# An antibody Fv against the UPF0213 protein DVU_3309

A tryptophan near the C terminus of the target, UPF0213 protein DVU_3309 from Nitratidesulfovibrio vulgaris, lay against the antibody's VL framework, an unusual place for an antigen contact. All structures and binding effects described here came from computation, and none was measured.

Target sequence: MPNGKADEVWFVYLLRCADGTLYCGVTNNIERRLTQHHRGRGARYTRGRAPFILLGHAPFPGRGEAQRVEYRIKRQPTDQKLACLATIGGDAFVAGALQSAPAEGITWNP

Starting design: VH: QVQLVQSGAEVKKPGASVKVSCKAFGYTFTNSGIHWVRQAPGQGLEWVGWINPSSGGTNYAQKFQGRVTMTRDTSISTAYMELSRLRSDDTAVYYCARLPFTRNIFDIWGQGTMVTVSS VL: DIQMTQSPSSVSASVGDRVTIACRASESIYNLLNWYQQRPGKAPQLLIYAASRLHSGVPSRFSGSGSGTDFTLTINSLQPEDFATYYCQQHLQFPLTFGGGTKLEIK

The two are predicted to dock like this:
Amino acid sequence: MPNGKADEVWFVYLLRCADGTLYCGVTNNIERRLTQHHRGRGARYTRGRAPFILLGHAPFPGRGEAQRVEYRIKRQPTDQKLACLATIGGDAFVAGALQSAPAEGITWNP
Amino acid sequence: QVQLVQSGAEVKKPGASVKVSCKAFGYTFTNSGIHWVRQAPGQGLEWVGWINPSSGGTNYAQKFQGRVTMTRDTSISTAYMELSRLRSDDTAVYYCARLPFTRNIFDIWGQGTMVTVSS
Amino acid sequence: DIQMTQSPSSVSASVGDRVTIACRASESIYNLLNWYQQRPGKAPQLLIYAASRLHSGVPSRFSGSGSGTDFTLTINSLQPEDFATYYCQQHLQFPLTFGGGTKLEIK
């Protein structure tokens, strides 16, 4: 049984799948996990449901807390899941985007 | 250098089809979605649809459903958009744009391809 | 579909002015809103994401605010290179949709 360390940050995140359904998951590395989902290696539910939109995520102290939040969100109606995650995550909730990797050379030009 | 390079301008008659290409450079092609956005002269931006280059999966705006087909060839890092049964109101610049799977942003755009539909 | 409405459709302003552009969504999109800048003859480029976060390299004179349905792009101390059209765009669901644009003309 895998255990998170007491100080290790775990994230709860929401994806919108191609069929319009939402997937809620937990991870200690969102970038790696999203890449797995897009390649069909993320979860049984998300196989065949690409493309995905990252709707948002929030950090929690340890895997156990993140899994309890995940359970609460999964029980919400689809149209309430993102609002629920935003409420629970409070100021730590991040909608949508992750920073692009610097090596990809993506910057605004005047 | 990360960039998207599109095929050249096209002039078509009503009822014809057009196929626009979008070649990716400087990044792993299968790690990002390719979206197509068009802009009629003097008008705003309109999302046409997108393709997941890894799976080939697509999603199209309803107004283009049945007339648009998006494909890709991963061996040459190239996405394609084909629009059929063209009409004069399809005259627009067609952009391809990258949307990284870990982001919700169009961070790199192609230079655009002007498609003119006139009798 | 989520409709995005921008106002004004155009604005004329002088170098050094403060300009504010509004964007309204037809239903709550939380903060899943991006702003793009398009200079004449060029492709759009990302300016602001997640309603308020500046994209890499964007000058601090740009700022974004709002959540839910009402959003604002502000340009402080307008510069000549800011002559462009600005678009908001929602990323909550397919189809992705843009506002109608706001053309900024520098006097």

Numbering runs sequentially along each chain and follows no antibody scheme. Binder residues are labelled VH or VL, and all others belong to the target. Each round mutated the template, the best design up to that point.

At the start, that tryptophan, Trp108, was surrounded by VL framework and CDR-L2 residues. CDR-L3 lay over the strand residues Arg16 and Ile53, CDR-H1 reached the helix at Arg39, and CDR-H3 touched the helix, a strand and the long C-terminal loop.

## CDR-L3 and its surroundings

Round 1 combined VH R103Y, VL A50V and VL H91S, and the design ranked lower than the template. VH Arg103 in CDR-H3 had rested against Leu98 and Ser100, and VL His91 in CDR-L3 against Ile53, while VL Ala50 in CDR-L2 had no consistent partner. The mutant could not be placed reliably on the target, so the cause remained unclear. None of the three was kept.

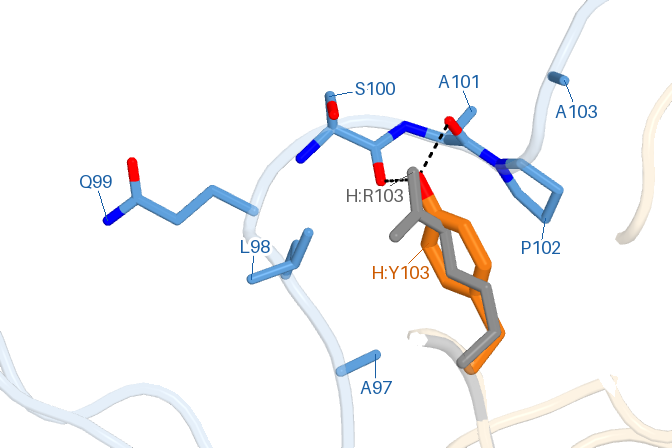
VH R103Y near Leu98, Ser100 and Pro102, with the old side chain gray, the new one orange and target residues blue. These views use one predicted model apiece and draw its polar contacts as dashes; some don't hold up in repeat predictions, and the text doesn't count them.

In round 2, VL F94W was predicted to boost binding and entered the template. At this CDR-L3 position, phenylalanine had touched Ile53. Tryptophan kept that contact, spread onto Ala18 and Pro51, and hydrogen-bonded to the Pro51 backbone. Its larger ring and NH donor probably outweighed the loss of backbone hydrogen bonds from VH Phe101 to His38 and VL Ser56 to Thr107.

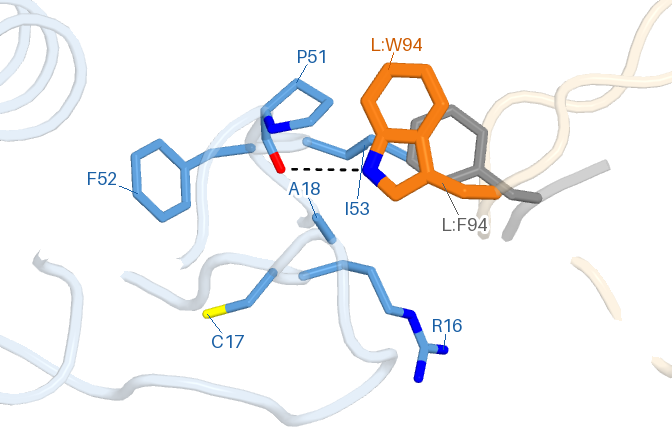
VL F94W beside Ala18, Pro51 and Ile53.

VL L92Y, in round 3, ranked far higher and was carried forward. Leucine had bonded to Arg16 through its backbone. Tyrosine retained that bond, added a side-chain hydrogen bond to Arg16 and leaned on Leu55. An aromatic ring with a polar tip seemed well suited to a strand surface where charged and hydrophobic residues sat together.

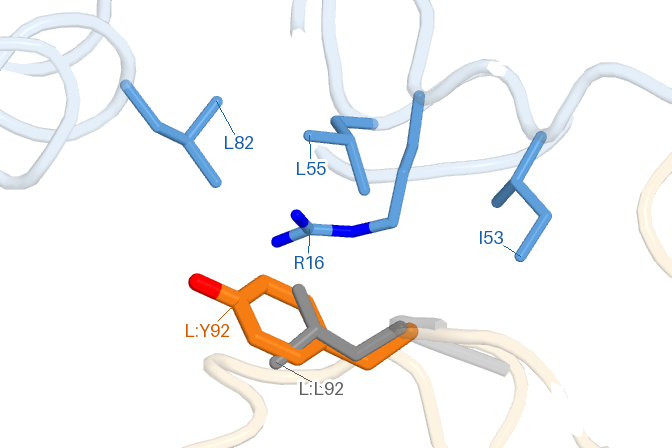
VL L92Y with Arg16, Ile53, Leu55 and Leu82.

## Loops around the central contact

Round 4 tried VL R53Q in CDR-L2, which ranked about level with the template and was not adopted. Arginine had contacted and hydrogen-bonded to Gln99, whereas the shorter glutamine only grazed it. That contact may have mattered little, or a salt bridge gained between VH Arg98 and Glu104 may have compensated.

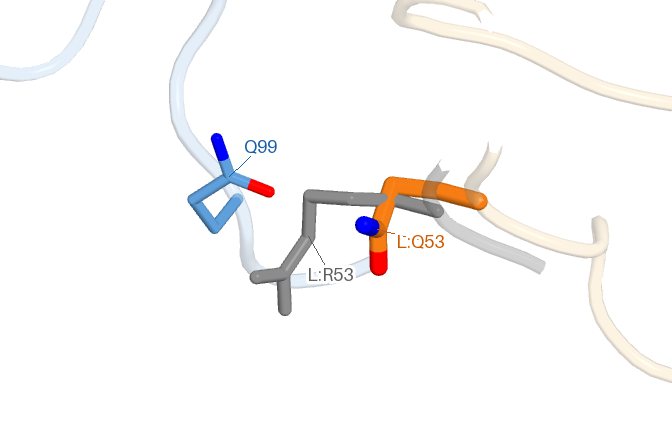
VL R53Q next to Gln99.

With VH T102I in round 5, the design was expected to be a weaker binder, so threonine stayed. This CDR-H3 residue had touched Glu31 and Leu34 on the helix, but isoleucine met only Glu31. The hydrogen bond from VH Asn104 to the Leu54 backbone also disappeared, and VH Asp107 came near the similarly charged Glu104. The extra bulk may have displaced the loop.

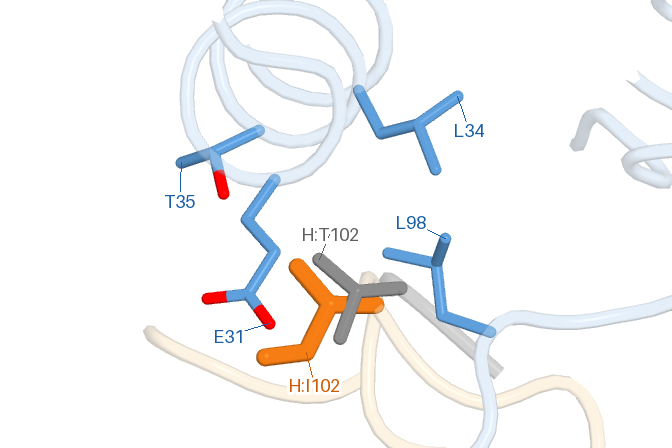
VH T102I among Glu31, Leu34, Thr35 and Leu98.

Round 6 brought together VH S54D, VL Y30I and VL H91I, and the result ranked higher, becoming the template. In CDR-H2, VH Ser54 had scarcely reached Arg39, while aspartate formed a salt bridge with it. VL Ile30 in CDR-L1 and VL Ile91 in CDR-L3 preserved the contacts with Leu82 and Ile53, respectively. Charge pairing was a plausible contributor, but no mutation was tested alone.

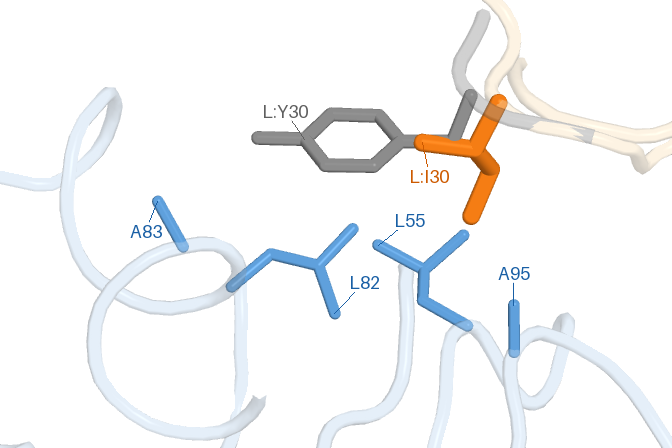
VL Y30I near Leu55, Leu82, Ala83 and Ala95.

## The Pro51 patch and CDR-H3

The reversal VL W94F in round 7 was predicted to diminish binding. Phenylalanine still covered Pro51 and Ile53, but it lost Ala18 and could not donate the hydrogen bond to the Pro51 backbone. This agreed with round 2 in suggesting that the indole's reach and polarity suited the patch. The template kept tryptophan.

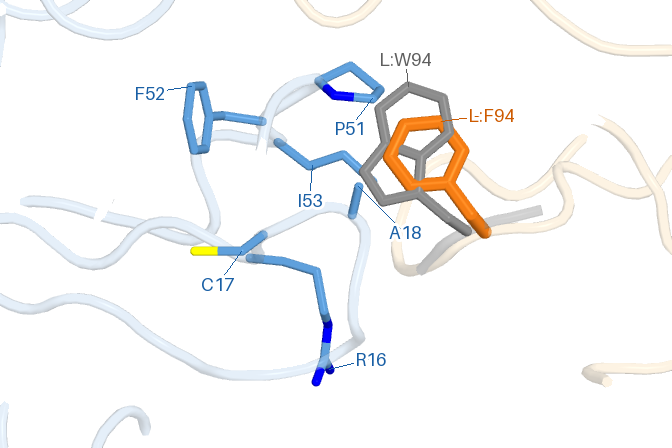
VL W94F against Ala18, Pro51, Phe52 and Ile53.

In round 8, VH R98K at the base of CDR-H3 left predicted binding essentially unchanged. Lysine formed a salt bridge with Glu104 just as arginine had, so either positive side chain appeared adequate. Arginine was retained.

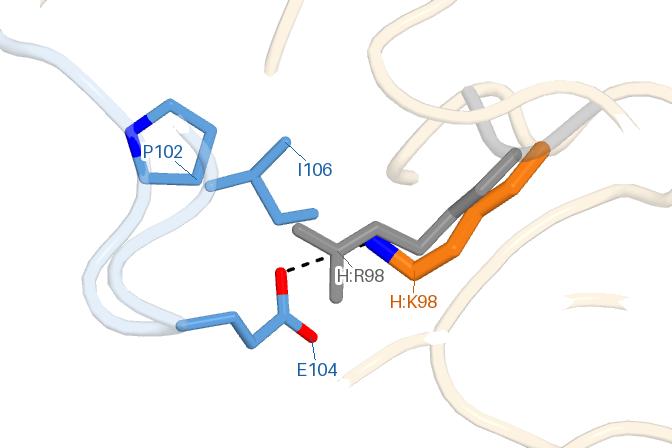
VH R98K with Pro102, Glu104 and Ile106.

VH N104W ranked far lower in round 9 and was discarded. The small amide in CDR-H3 had hydrogen-bonded to the Leu54 backbone. Tryptophan gave up that bond and lay against Phe52 and Ile53, while elsewhere VL Gln37 lost its hold on Trp108. The large ring probably fitted poorly against the strand backbone and shifted the wider interface.

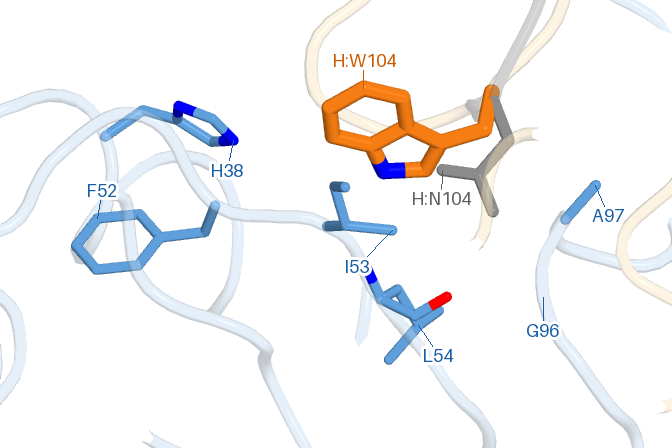
VH N104W beside Phe52, Ile53 and Leu54.

Round 10 placed VH N59I in CDR-H2, with no appreciable change in rank. Isoleucine kept the Pro51 contact and added Ala18, but VL Tyr92 lost its side-chain hydrogen bond to Arg16. Gains and losses may have balanced, and the template stayed as it was.

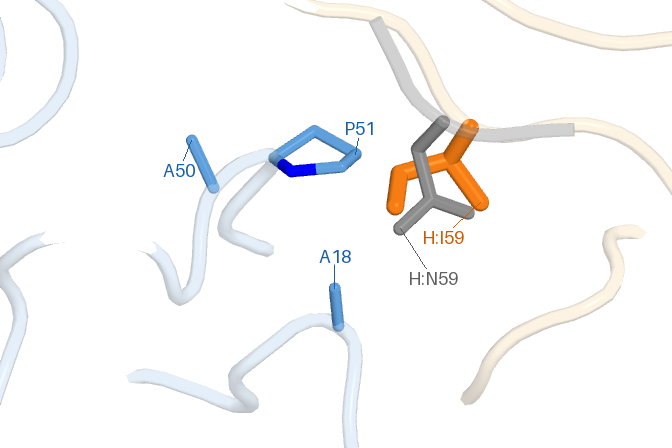
VH N59I near Ala18, Ala50 and Pro51.

The round 11 variant, VH P100S, was expected to be a stronger binder and became the template. Neither proline nor serine held a consistent target contact, so direct interactions did not explain the gain. However, neighbouring VH Phe101 now reached Leu15 and Leu34, and the VH Gly33 backbone bonded to His38. Removing proline's backbone constraint may have let CDR-H3 settle more favorably.

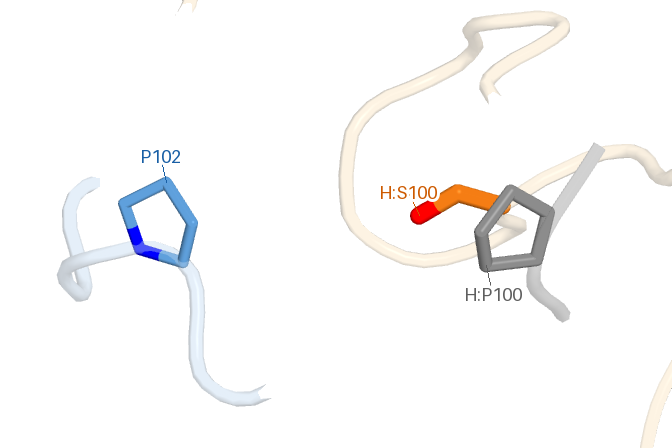
VH P100S with the target's Pro102.

Round 12 enlarged the next residue with VH F101W, and the design ranked about the same. Phenylalanine had nestled among Leu15, Leu34, Phe52 and Ile53. Tryptophan lost Ile53 but extended along the helix to Thr35, His37 and His38. The site apparently accepted either aromatic without rewarding the broader contact, and phenylalanine stayed.

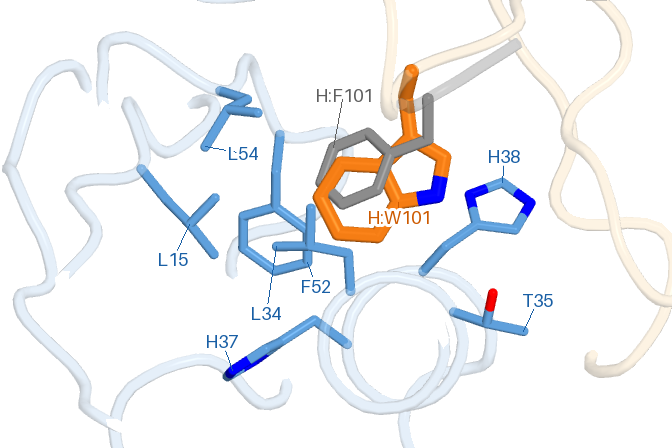
VH F101W among Leu15, Leu34, His38 and Phe52.

Together, VH N104W, VH I108V and VL I91V ranked far lower in round 13 and were dropped. In the template, these positions had bonded to the Leu54 backbone, touched Ile106 and touched Ile53, respectively. No dependable arrangement of the complex emerged for the mutant. Round 9 made VH N104W the likely main cause, though the effects of the two valines were unresolved.

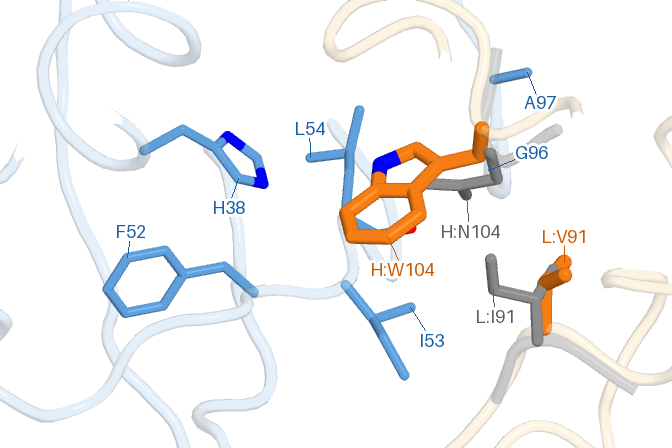
VH N104W and VL I91V near Phe52, Ile53 and Leu54.

## The helix at His38 and Arg39

Round 14 introduced VH N52H in CDR-H2, which was predicted to leave binding much as it was. Asparagine had hydrogen-bonded to the His38 backbone, whereas histidine rested on Arg39. The salt bridge from VH Asp54 to Arg39 was lost, while hydrogen bonds appeared elsewhere to Gln99 and Ser100. These polar contacts seemed exchangeable, and the mutation was not kept.

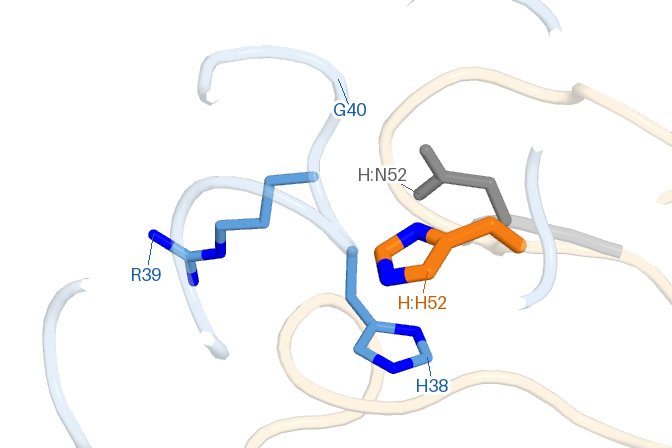
VH N52H beside His38, Arg39 and Gly40.

In round 15, VH N31L in CDR-H1 ranked on a par with the template and was set aside. Leucine could not reproduce asparagine's side-chain hydrogen bond to Arg39, but its backbone bonded to His38. The original bond therefore looked dispensable.

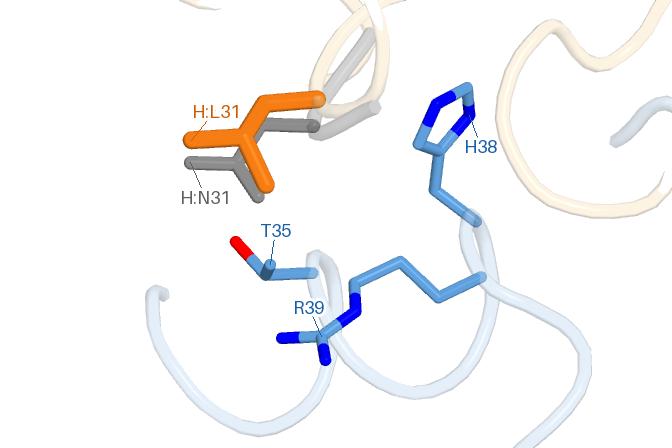
VH N31L with Thr35, His38 and Arg39.

Round 16 combined VH G33L, VH W50V and VL Q93M, a set predicted to diminish binding. In CDR-H1, VH Leu33 touched Pro51 but lacked glycine's backbone bond to His38. In CDR-H2, VH Trp50 had covered Ala50 and Pro51, whereas valine only brushed Pro51. VL Met93 kept glutamine's contact with Arg16. Reduced aromatic cover may have contributed, but the effects could not be separated, and all three were rejected.

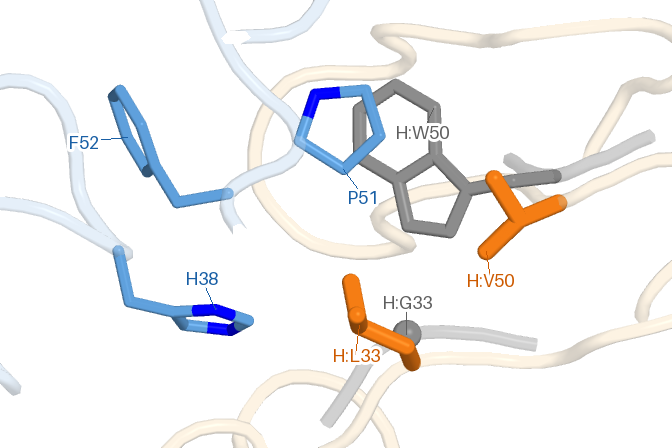
VH G33L and VH W50V near His38, Pro51 and Phe52, with the old binder laid onto the new pose.

VH N31D, in round 17, was expected to bind about as well as the template. Aspartate turned the hydrogen bond with Arg39 into a salt bridge. Since VH Asp54 already paired with that arginine, another negative charge may have had little to add. Asparagine remained.

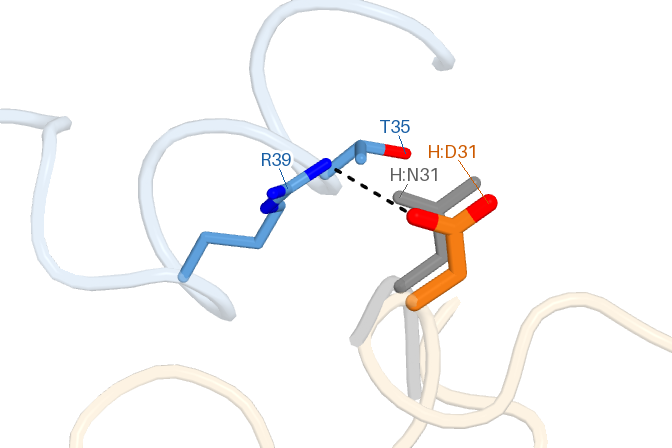
VH N31D next to Thr35 and Arg39.

## Leu54 and the loop from Ala95 to Gln99

The round 18 design, carrying VH S32Q, VH N104F and VL Y49F, ranked lower and was not taken forward. VH Phe104 lay on Ile53 and Leu54 without asparagine's hydrogen bond. In CDR-H1, VH Gln32 traded a marginal contact with His38 for one with Glu104. In the framework, VL Phe49 lost tyrosine's contact with Ala97 and hardly reached Gln99. VH Phe101 also left Leu15 and Leu34. The result fitted a poor tolerance for aromatics at VH position 104, without isolating that effect.

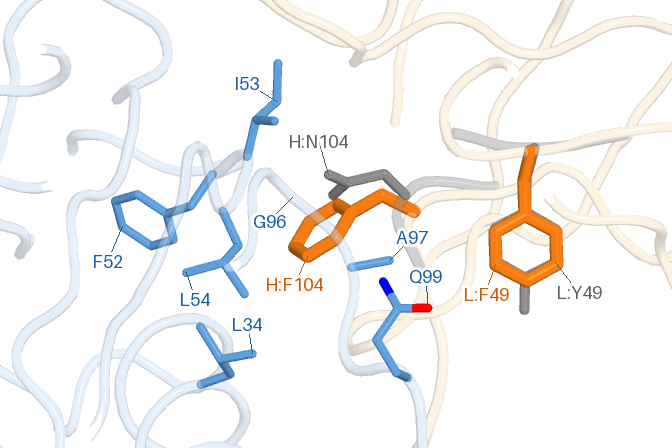
VH N104F and VL Y49F with Ile53, Leu54, Ala97 and Gln99.

Round 19 tested VL N31S in CDR-L1, and the rank held roughly steady. Both asparagine and serine only skimmed Ala95, which suggested that this position contributed little with either small polar residue. The template was unchanged.

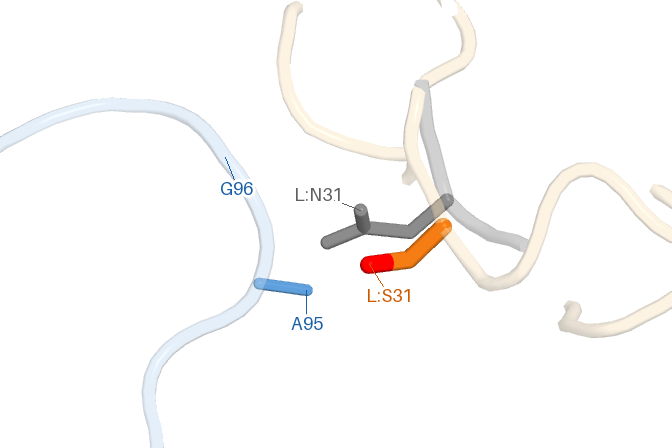
VL N31S near Ala95 and Gly96.

## The whole interface

The best design overall was the template from round 11, which ranked far higher than the start and had a confidently predicted interface. It carried VH S54D and P100S, together with VL Y30I, H91I, L92Y and F94W.

Final design: VH: QVQLVQSGAEVKKPGASVKVSCKAFGYTFTNSGIHWVRQAPGQGLEWVGWINPDSGGTNYAQKFQGRVTMTRDTSISTAYMELSRLRSDDTAVYYCARLSFTRNIFDIWGQGTMVTVSS VL: DIQMTQSPSSVSASVGDRVTIACRASESIINLLNWYQQRPGKAPQLLIYAASRLHSGVPSRFSGSGSGTDFTLTINSLQPEDFATYYCQQIYQWPLTFGGGTKLEIK

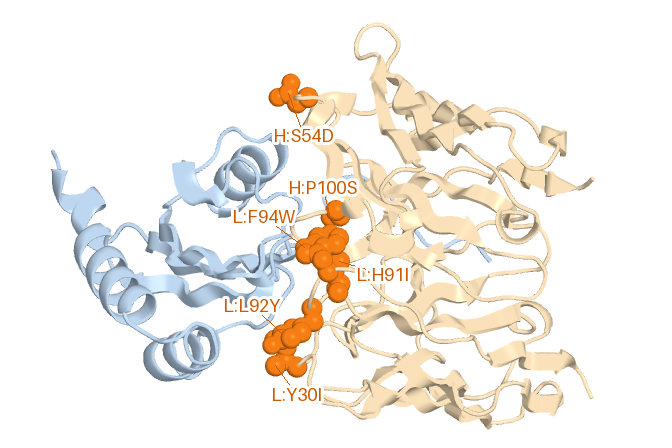
The final complex, with the target pale blue, the binder pale orange and side chains that differ from the start as orange spheres.

The predictions most clearly favored aromatic side chains able to hydrogen-bond in CDR-L3: VL Tyr92 against Arg16 and Leu55, and VL Trp94 over Ala18, Pro51 and Ile53. In CDR-H3 they favored serine over proline at VH 100, threonine over isoleucine at VH 102, and a small amide at VH 104 to meet the Leu54 backbone. Phenylalanine or tryptophan served at VH 101, as did arginine or lysine at VH 98 opposite Glu104.

An acidic VH Asp54 near Arg39 and Arg41 was favored as part of a set with the hydrophobic VL Ile30 and VL Ile91. The VL residues around Trp108, including VL Gln37, Gln45, Leu47 and His55, remained part of the modelled interface, although they were never mutated. The substitutions tried at VH 31, 52 and 59 and at VL 31 and 53 made little difference.

The predictions disfavored bulky aromatics at VH 104 above all, along with isoleucine at VH 102 and phenylalanine in place of VL Trp94. Extra contact alone was not enough: among single mutations, larger side chains were favored where they preserved the existing contacts and added both packing and a hydrogen bond.